# Side-chain swaps in a minibinder against a Prevotella DUF3298 protein

The target is a DUF3298 domain-containing protein from Prevotella.

Target sequence: MTSSKTGAMLRNILKVNNVKELQPILRAGVESYFRSCEEDNGTHNVSSRVKEDMEGLFLEKGIIPLPKDEVYLSPKGVVFVYGQYEIGPYAIGMPTFTVPYSKIEKFLSPEAQRLAGIK

Starting binder sequence: SPSEEEIMEILYQQLRDDLDYIVRKFKELYPDPKSPENLAKLKRIFRSTTRKVLALYGFTEEDVEDSPYKKEIEEIVEEALKKL

Co-folded model of the target and the binder:
Amino acid sequence: MTSSKTGAMLRNILKVNNVKELQPILRAGVESYFRSCEEDNGTHNVSSRVKEDMEGLFLEKGIIPLPKDEVYLSPKGVVFVYGQYEIGPYAIGMPTFTVPYSKIEKFLSPEAQRLAGIK
Amino acid sequence: SPSEEEIMEILYQQLRDDLDYIVRKFKELYPDPKSPENLAKLKRIFRSTTRKVLALYGFTEEDVEDSPYKKEIEEIVEEALKKL
Repeated sequence: MTSSKTGAMLRNILKVNNVKELQPILRAGVESYFRSCEEDNGTHNVSSRVKEDMEGLFLEKGIIPLPKDEVYLSPKGVVFVYGQYEIGPYAIGMPTFTVPYSKIEKFLSPEAQRLAGIK
Repeated sequence: SPSEEEIMEILYQQLRDDLDYIVRKFKELYPDPKSPENLAKLKRIFRSTTRKVLALYGFTEEDVEDSPYKKEIEEIVEEALKKL
């Protein structure tokens, strides 16, 4: 939610009973973040290095959590931001990625769907 | 502007801090952290983390491989492993 006057009022933007349902989306997002980092760095064998990067995450029971802070809406989709140290060491930075609405709409609260122009 | 030696000292400290954090978190997440499987995983995490710390300062793994910095980095890694 870029510049929305109701940003602070959009708690619970995601409506998910079990974070395991989001794992394909969250994994793909973090992988996309790592791929961009490796490409920006000029890394050889980007795909192999991204696999190593994913192994470096610190996850309870192998599960990528929902971000500690709320996600937000943007023109391109739902933006996920993990803070420093939230899912790994300082060196991984603040994993950030945007999930297109078409891929995540069923996990949005009714209010978030309306604000995103889905319903 | 800082010399390359001064930059490397900052890099080494960042690496020490990250690896120490990793060891602490690893002990919290894995009940048997010294098992062969878990130790191999920790070493892979260390390798990925080292690469990322290098990247923060503009270095690749290849840059380090042929440099005098490799020995110091290996020593930092080994010291962190001892804290497991």

All structures and binding outcomes here are computed predictions; none has been measured.

## I22Y

What happens when I22, in the binder's first helix, becomes tyrosine?

Predicted affinity decreases. Neither the starting binder nor this mutant can be placed reliably on the target, so contacts cannot explain why the larger, aromatic side chain does worse. The starting sequence remains the working design.

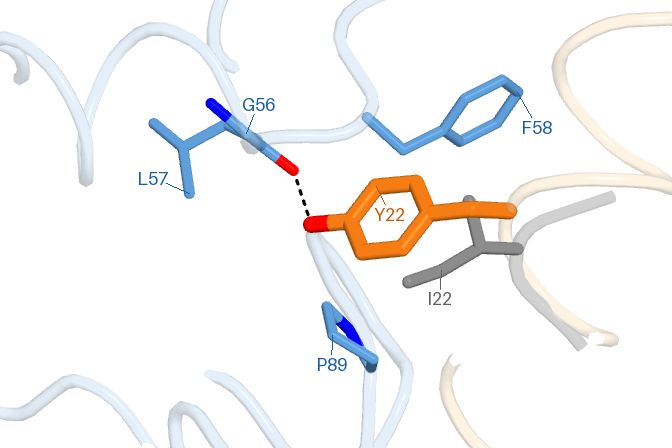
I22Y near target G56, L57, F58 and P89, with the old side chain in gray, the new one in orange and target residues in blue. The close-ups each come from a single predicted structure, whose polar contacts are dashed; the text follows the consensus of the predictions, so the two can differ.

## L29M

Does methionine in place of L29, further along the first helix, make a difference?

Predicted affinity is about the same. One hydrophobic side chain replaces another, and the binder still has no convincing position on the target. The swap is not kept.

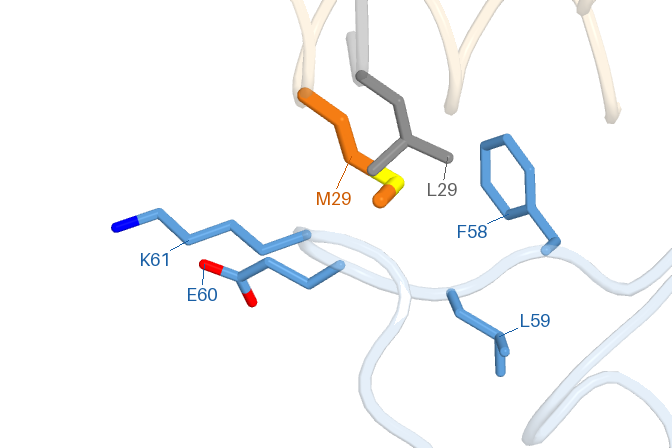
L29M beside target F58, L59, E60 and K61.

## D18F

How does the binder fare with phenylalanine replacing D18 in the first helix?

The swap is predicted to weaken binding. It trades a small, charged side chain for a large nonpolar ring, but both complexes are too uncertain to tie the loss to any contact. D18 stays.

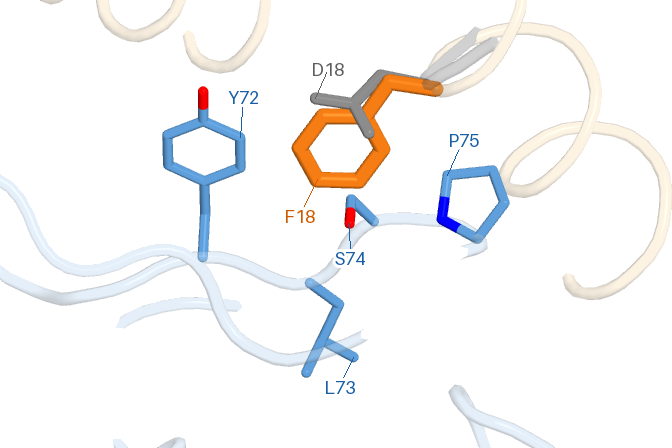
D18F near target Y72, L73, S74 and P75, with the old binder laid onto the new pose.

## L29Q

What if binder L29 becomes glutamine?

Predicted affinity increases greatly, and this mutant becomes the working design. The binder now adopts a well-defined position, with Q29 just grazing target F58 and L59.

Such light contact does not explain so large a gain. Since leucine and methionine both leave the placement uncertain, one possibility is that a polar amide suits this spot at the rim of the interface better than a greasy side chain does.

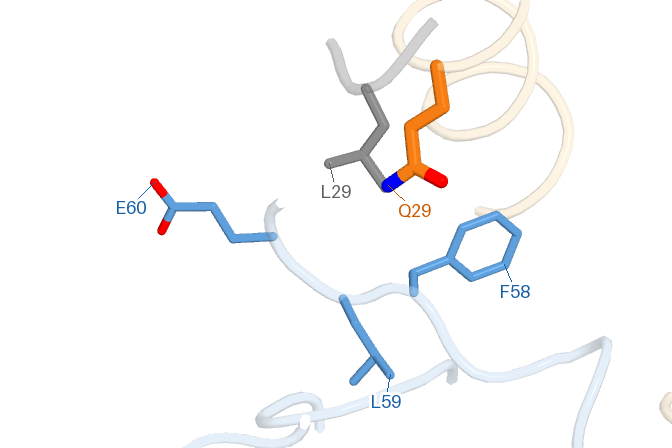
L29Q beside target F58, L59 and E60.

## K25A/K41R

What follows from pairing K25A in the binder's first helix with K41R in its second?

The pair is predicted to be very damaging and is dropped. In the working design, K25 lies against target F58 and K41 against target E55; the mutant has no reliable placement. Alanine removes most of one side chain, while arginine keeps the other's charge but changes its shape. This comparison cannot divide the blame.

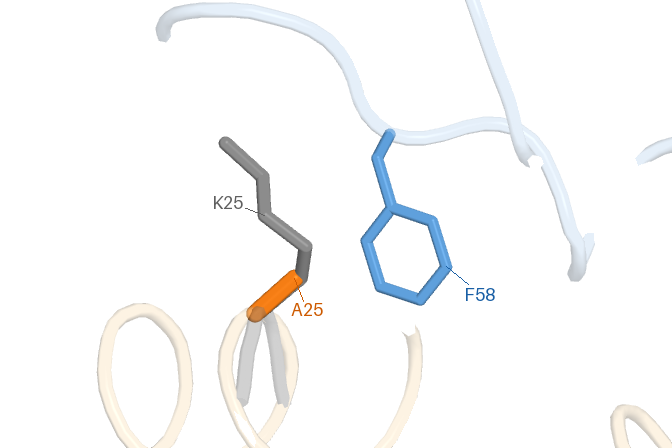
K25A and target F58, with the mutant laid onto the earlier design's pose.

## K25A

What does K25A do by itself?

Predicted affinity falls sharply, so this swap needs no help from K41R to do harm. A25 still touches target F58, and binder I45 gains contact with that ring. Elsewhere, binder R47 loses its salt bridge to target E52, binder S48 stops packing against E52, and binder K52 leaves target F34.

Lysine's long hydrocarbon stem can cover an aromatic ring. A methyl group may reach the ring only if the binder shifts, at the second helix's expense. K25 stays.

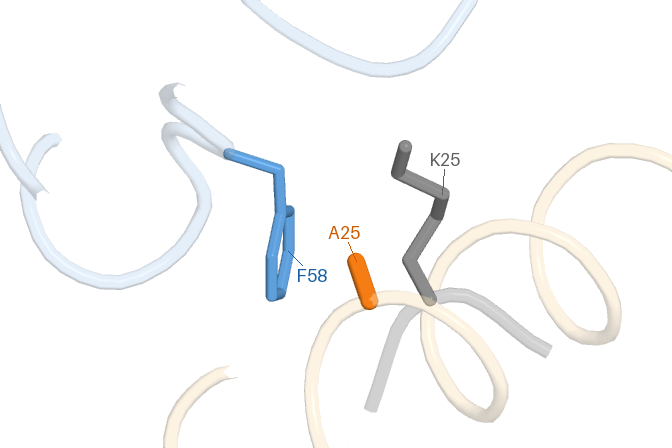
K25A next to target F58.

## I22F

How does the working design respond to phenylalanine at position 22?

I22F is predicted to weaken binding greatly and is discarded. Binder I22 nestles against target F58 and P89, whereas the mutant cannot be docked with confidence. Tyrosine also did worse here in the starting design, which suggests that the space is too tight for an aromatic ring.

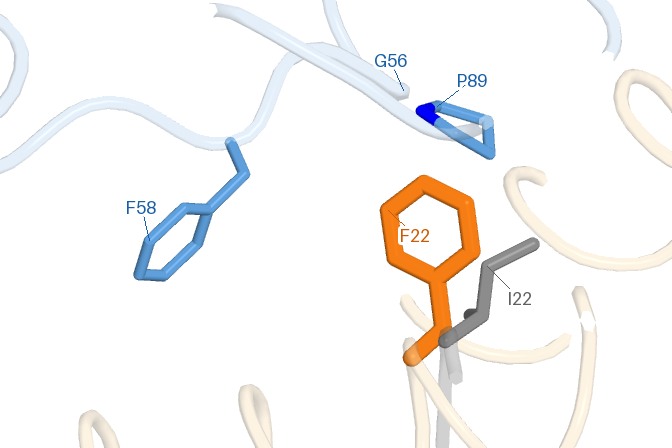
I22F among target G56, F58 and P89.

## Q29N/F59L

What comes of shortening binder Q29 to asparagine while changing F59, in a binder loop, to leucine?

Predicted affinity decreases steeply. N29 brushes target F58 and L59 as glutamine did, and binder position 59 loses its faint contact with target N41. Binder Y21 gains a hydrogen bond to the backbone of target Y85, but binder R47 and R51 lose their salt bridges to target E52 and E38, respectively, and binder S48 no longer packs against E52.

The losses along the second helix may account for the drop, though neither swap is isolated. Both are left behind.

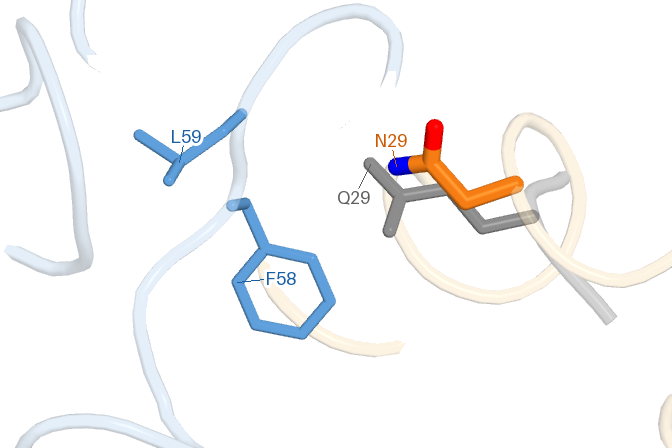
Q29N beside target F58 and L59.

## I45M

What is the effect of methionine at I45, in the binder's second helix?

The swap is predicted to be highly damaging. I45 rests on target E55 and G56, while M45 meets G56 and F58. Binder I22 loses its contact with F58, and two gains fail to compensate: binder L56 against target A91, and a salt bridge from binder E61 to target R49. The longer methionine may crowd I22 away from the ring. I45 is retained.

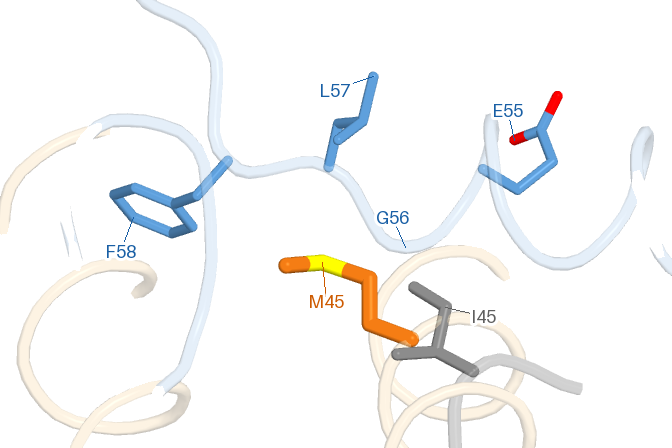
I45M near target E55, G56, L57 and F58.

## K25V

How does valine compare with lysine at binder position 25?

K25V greatly lowers predicted affinity and is rejected. Lysine lies against target F58, but valine yields no dependable complex. Together with the alanine result, this suggests that a short hydrophobic side chain cannot supply the reach, or perhaps the charge, needed here.

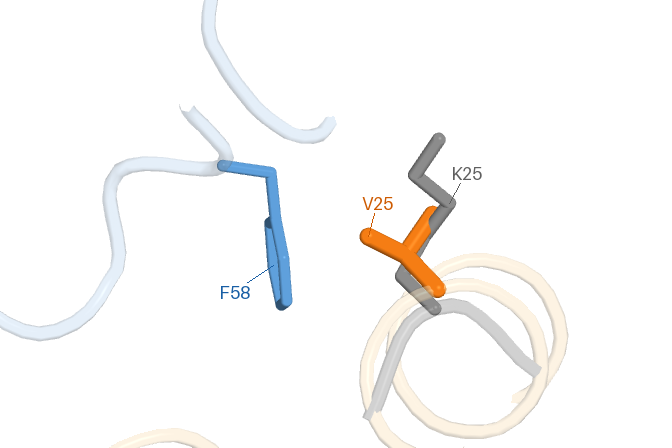
K25V next to target F58.

## K41Y

What if K41, in the binder's second helix, becomes tyrosine?

Binding is predicted to weaken severely, so K41 stays. The lysine sits against target E55, and with tyrosine the binder's placement becomes uncertain. A flexible, positive side chain plausibly suits this acidic neighbor better than a bulky neutral ring.

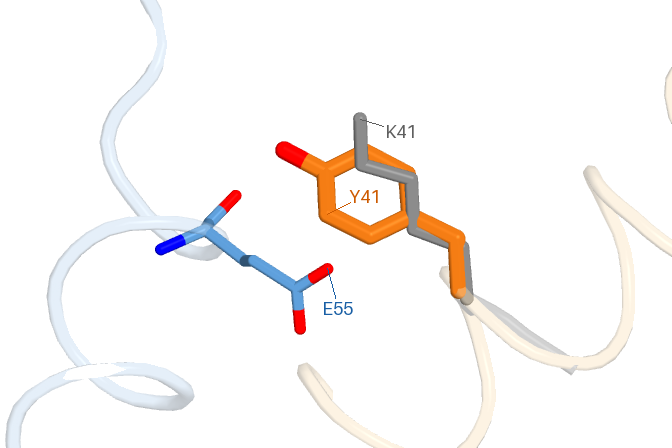
K41Y and target E55, with the mutant laid onto the earlier design's pose.

## S48T

Does it matter if S48, in the binder's second helix, becomes threonine?

Yes, the swap is predicted to strengthen binding, and it joins the working design. S48 packs against target E52 and hydrogen-bonds to target D53, whereas T48 only skims both. The salt bridge from binder R47 to E52 also disappears. In exchange, binder Y21 hydrogen-bonds to the backbone of target G88, and binder I45 reaches target F58.

The extra methyl group may nudge the binder into a closer fit with the target's loops. A swap can apparently help even as its own contacts fade.

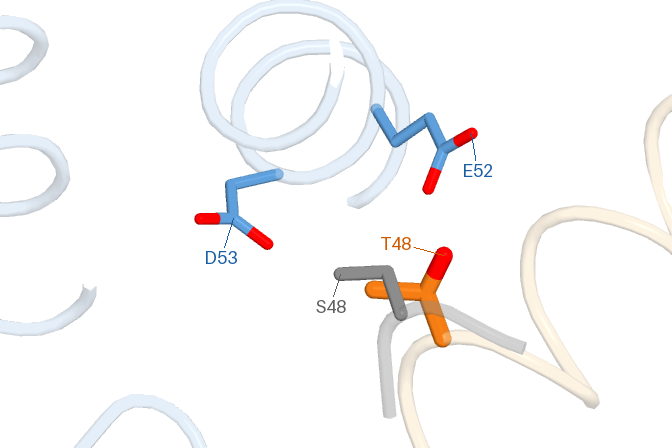
S48T beside target E52 and D53.

## K25E/I45D

What happens when binder K25 and I45 both become acidic?

Predicted affinity drops heavily, and the working design is unchanged. K25 and I45 both contact target F58, with I45 also meeting target E55 and G56; the mutant has no trustworthy placement. Aspartate could repel E55, and carboxylates are poor partners for the face of an aromatic ring, but either swap or both could be responsible.

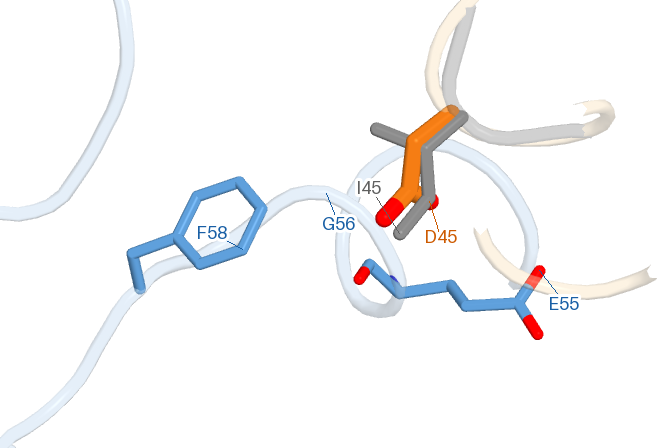
I45D near target E55, G56 and F58, with the mutant laid onto the earlier design's pose.

## L56A

What does trimming L56 to alanine in the binder's second helix do?

It is predicted to be tolerated, with little change in affinity. L56 leans on target Y90, while alanine makes no lasting target contact. That packing therefore seems dispensable, perhaps because the first helix also covers Y90. With no gain, the working design keeps L56.

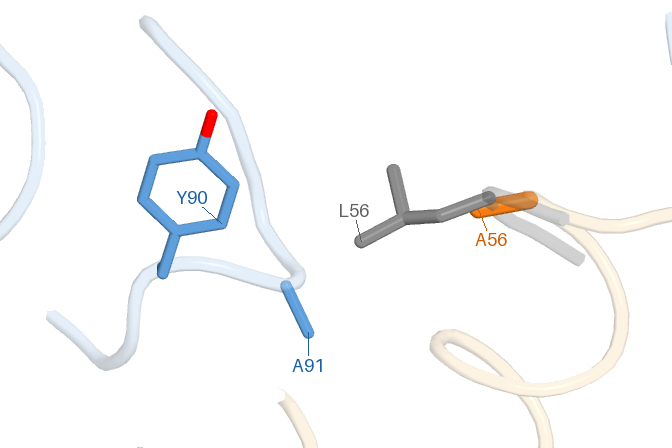
L56A near target Y90 and A91.

## Q14L/T49I

How does the binder fare with Q14L in its first helix and T49I in its second?

The pair is predicted to be advantageous, and both swaps enter the working design. L14 lies against target Y90, as Q14 did. T49 only grazes target P89 and A91, whereas I49 packs against P89. Binder I45 loses contact with target G56.

Both swaps put nonpolar side chains against target rings, which may improve the fit and avoid burying polar groups. Neither is tested alone, so the credit belongs to the pair.

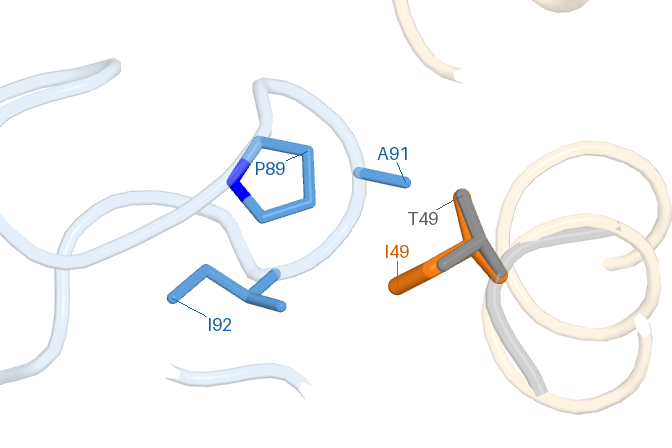
T49I beside target P89, A91 and I92.

## F46M/A55N

What results from combining F46M and A55N in the binder's second helix?

Predicted affinity is essentially unchanged, and neither swap is kept. Position 46 makes no persistent target contact with either side chain. N55 adds a hydrogen bond to target N41 where alanine had no stable contact, binder K52 meets target F34, and binder E61 forms a salt bridge with target R49. The added contacts bring no net benefit, possibly because the polar ones merely replace interactions with water.

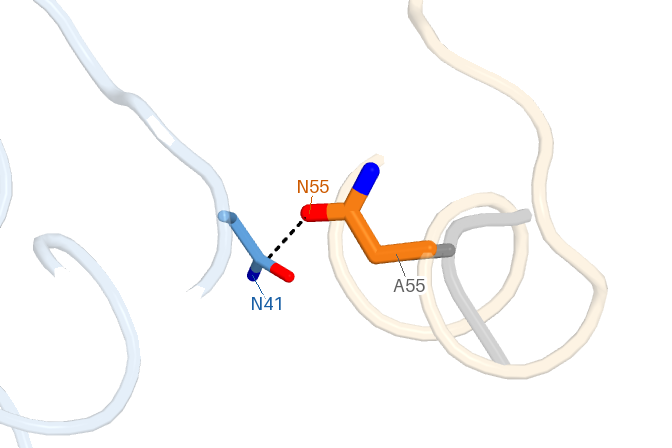
A55N next to target N41.

## I7R

What if I7, early in the binder's first helix, becomes arginine?

The swap is predicted to be neutral for binding. Neither side chain consistently touches the target, which probably explains why such a large chemical change matters so little. The working design keeps I7.

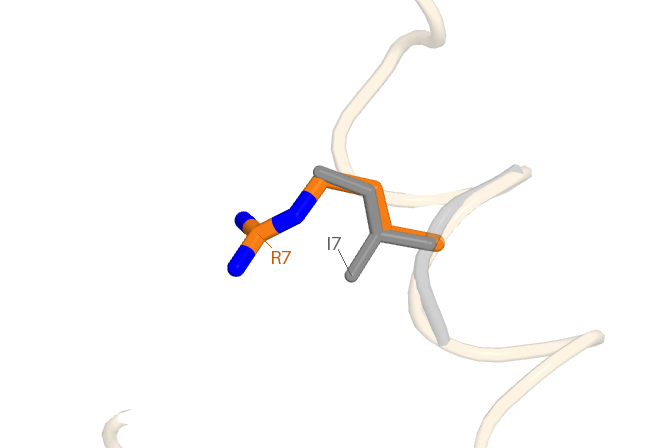
I7R, with no target residue close enough to be drawn.

## I22L/L56I

What happens when binder I22 and L56 trade side chains?

The mutant is predicted to bind far more weakly and is set aside. L22 still contacts target F58 and P89, and I56 still contacts target Y90. However, binder Y21 loses its hydrogen bond to the backbone of target G88, and binder I45 parts from F58. These are the contacts that arrived with S48T.

Moving a side-chain branch may be enough to disturb the fit. Earlier mutants make position 22 the likelier cause, but tolerance of alanine at 56 does not establish tolerance of isoleucine.

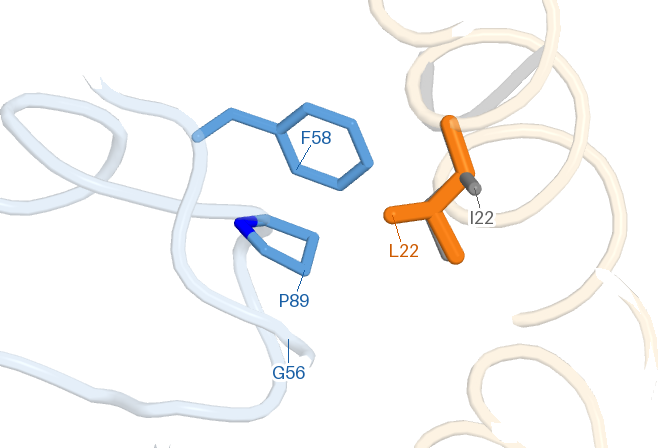
I22L among target G56, F58 and P89.

## Q14L/L29Q/S48T/T49I

The best design overall carries these four swaps. Its complex is confidently modelled, and its predicted affinity is far higher than that of the starting binder.

Final sequence: SPSEEEIMEILYQLLRDDLDYIVRKFKEQYPDPKSPENLAKLKRIFRTITRKVLALYGFTEEDVEDSPYKKEIEEIVEEALKKL

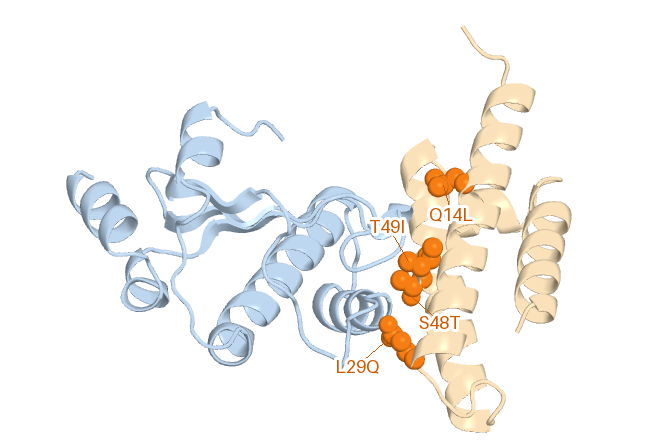
The whole final complex, with the target in pale blue, the binder in pale orange and the side chains that differ from the start as orange spheres.

## What this target wants from a binder

The predictions favor close packing around target F58, P89 and Y90. Binder Y21, I22, K25 and I45 surround F58; binder D18, Y21, I22 and I49 meet P89; and binder L14, D18 and the more dispensable L56 cover Y90. The favored side chains are isoleucine at 22 and 45, a long lysine at 25, and nonpolar residues at 14 and 49 taken together. Hydrogen bonds to the target backbone accompany this packing, from binder D18 to Y90 and A91 and from binder Y21 to G88.

Facing the target's acidic residues, the predictions favor positive side chains. Binder R44 pairs with target E55, binder K52 pairs with target E38 and D53, and lysine does much better than tyrosine at binder position 41. Threonine is preferred to serine at 48, and glutamine to leucine or methionine at 29.

The predictions argue against aromatic rings at binder positions 18, 22 and 41, short side chains at 25, methionine at 45, and acids at 25 and 45 together. Even conservative swaps call for a look at the whole interface, since a residue can keep its own partners while contacts elsewhere are lost.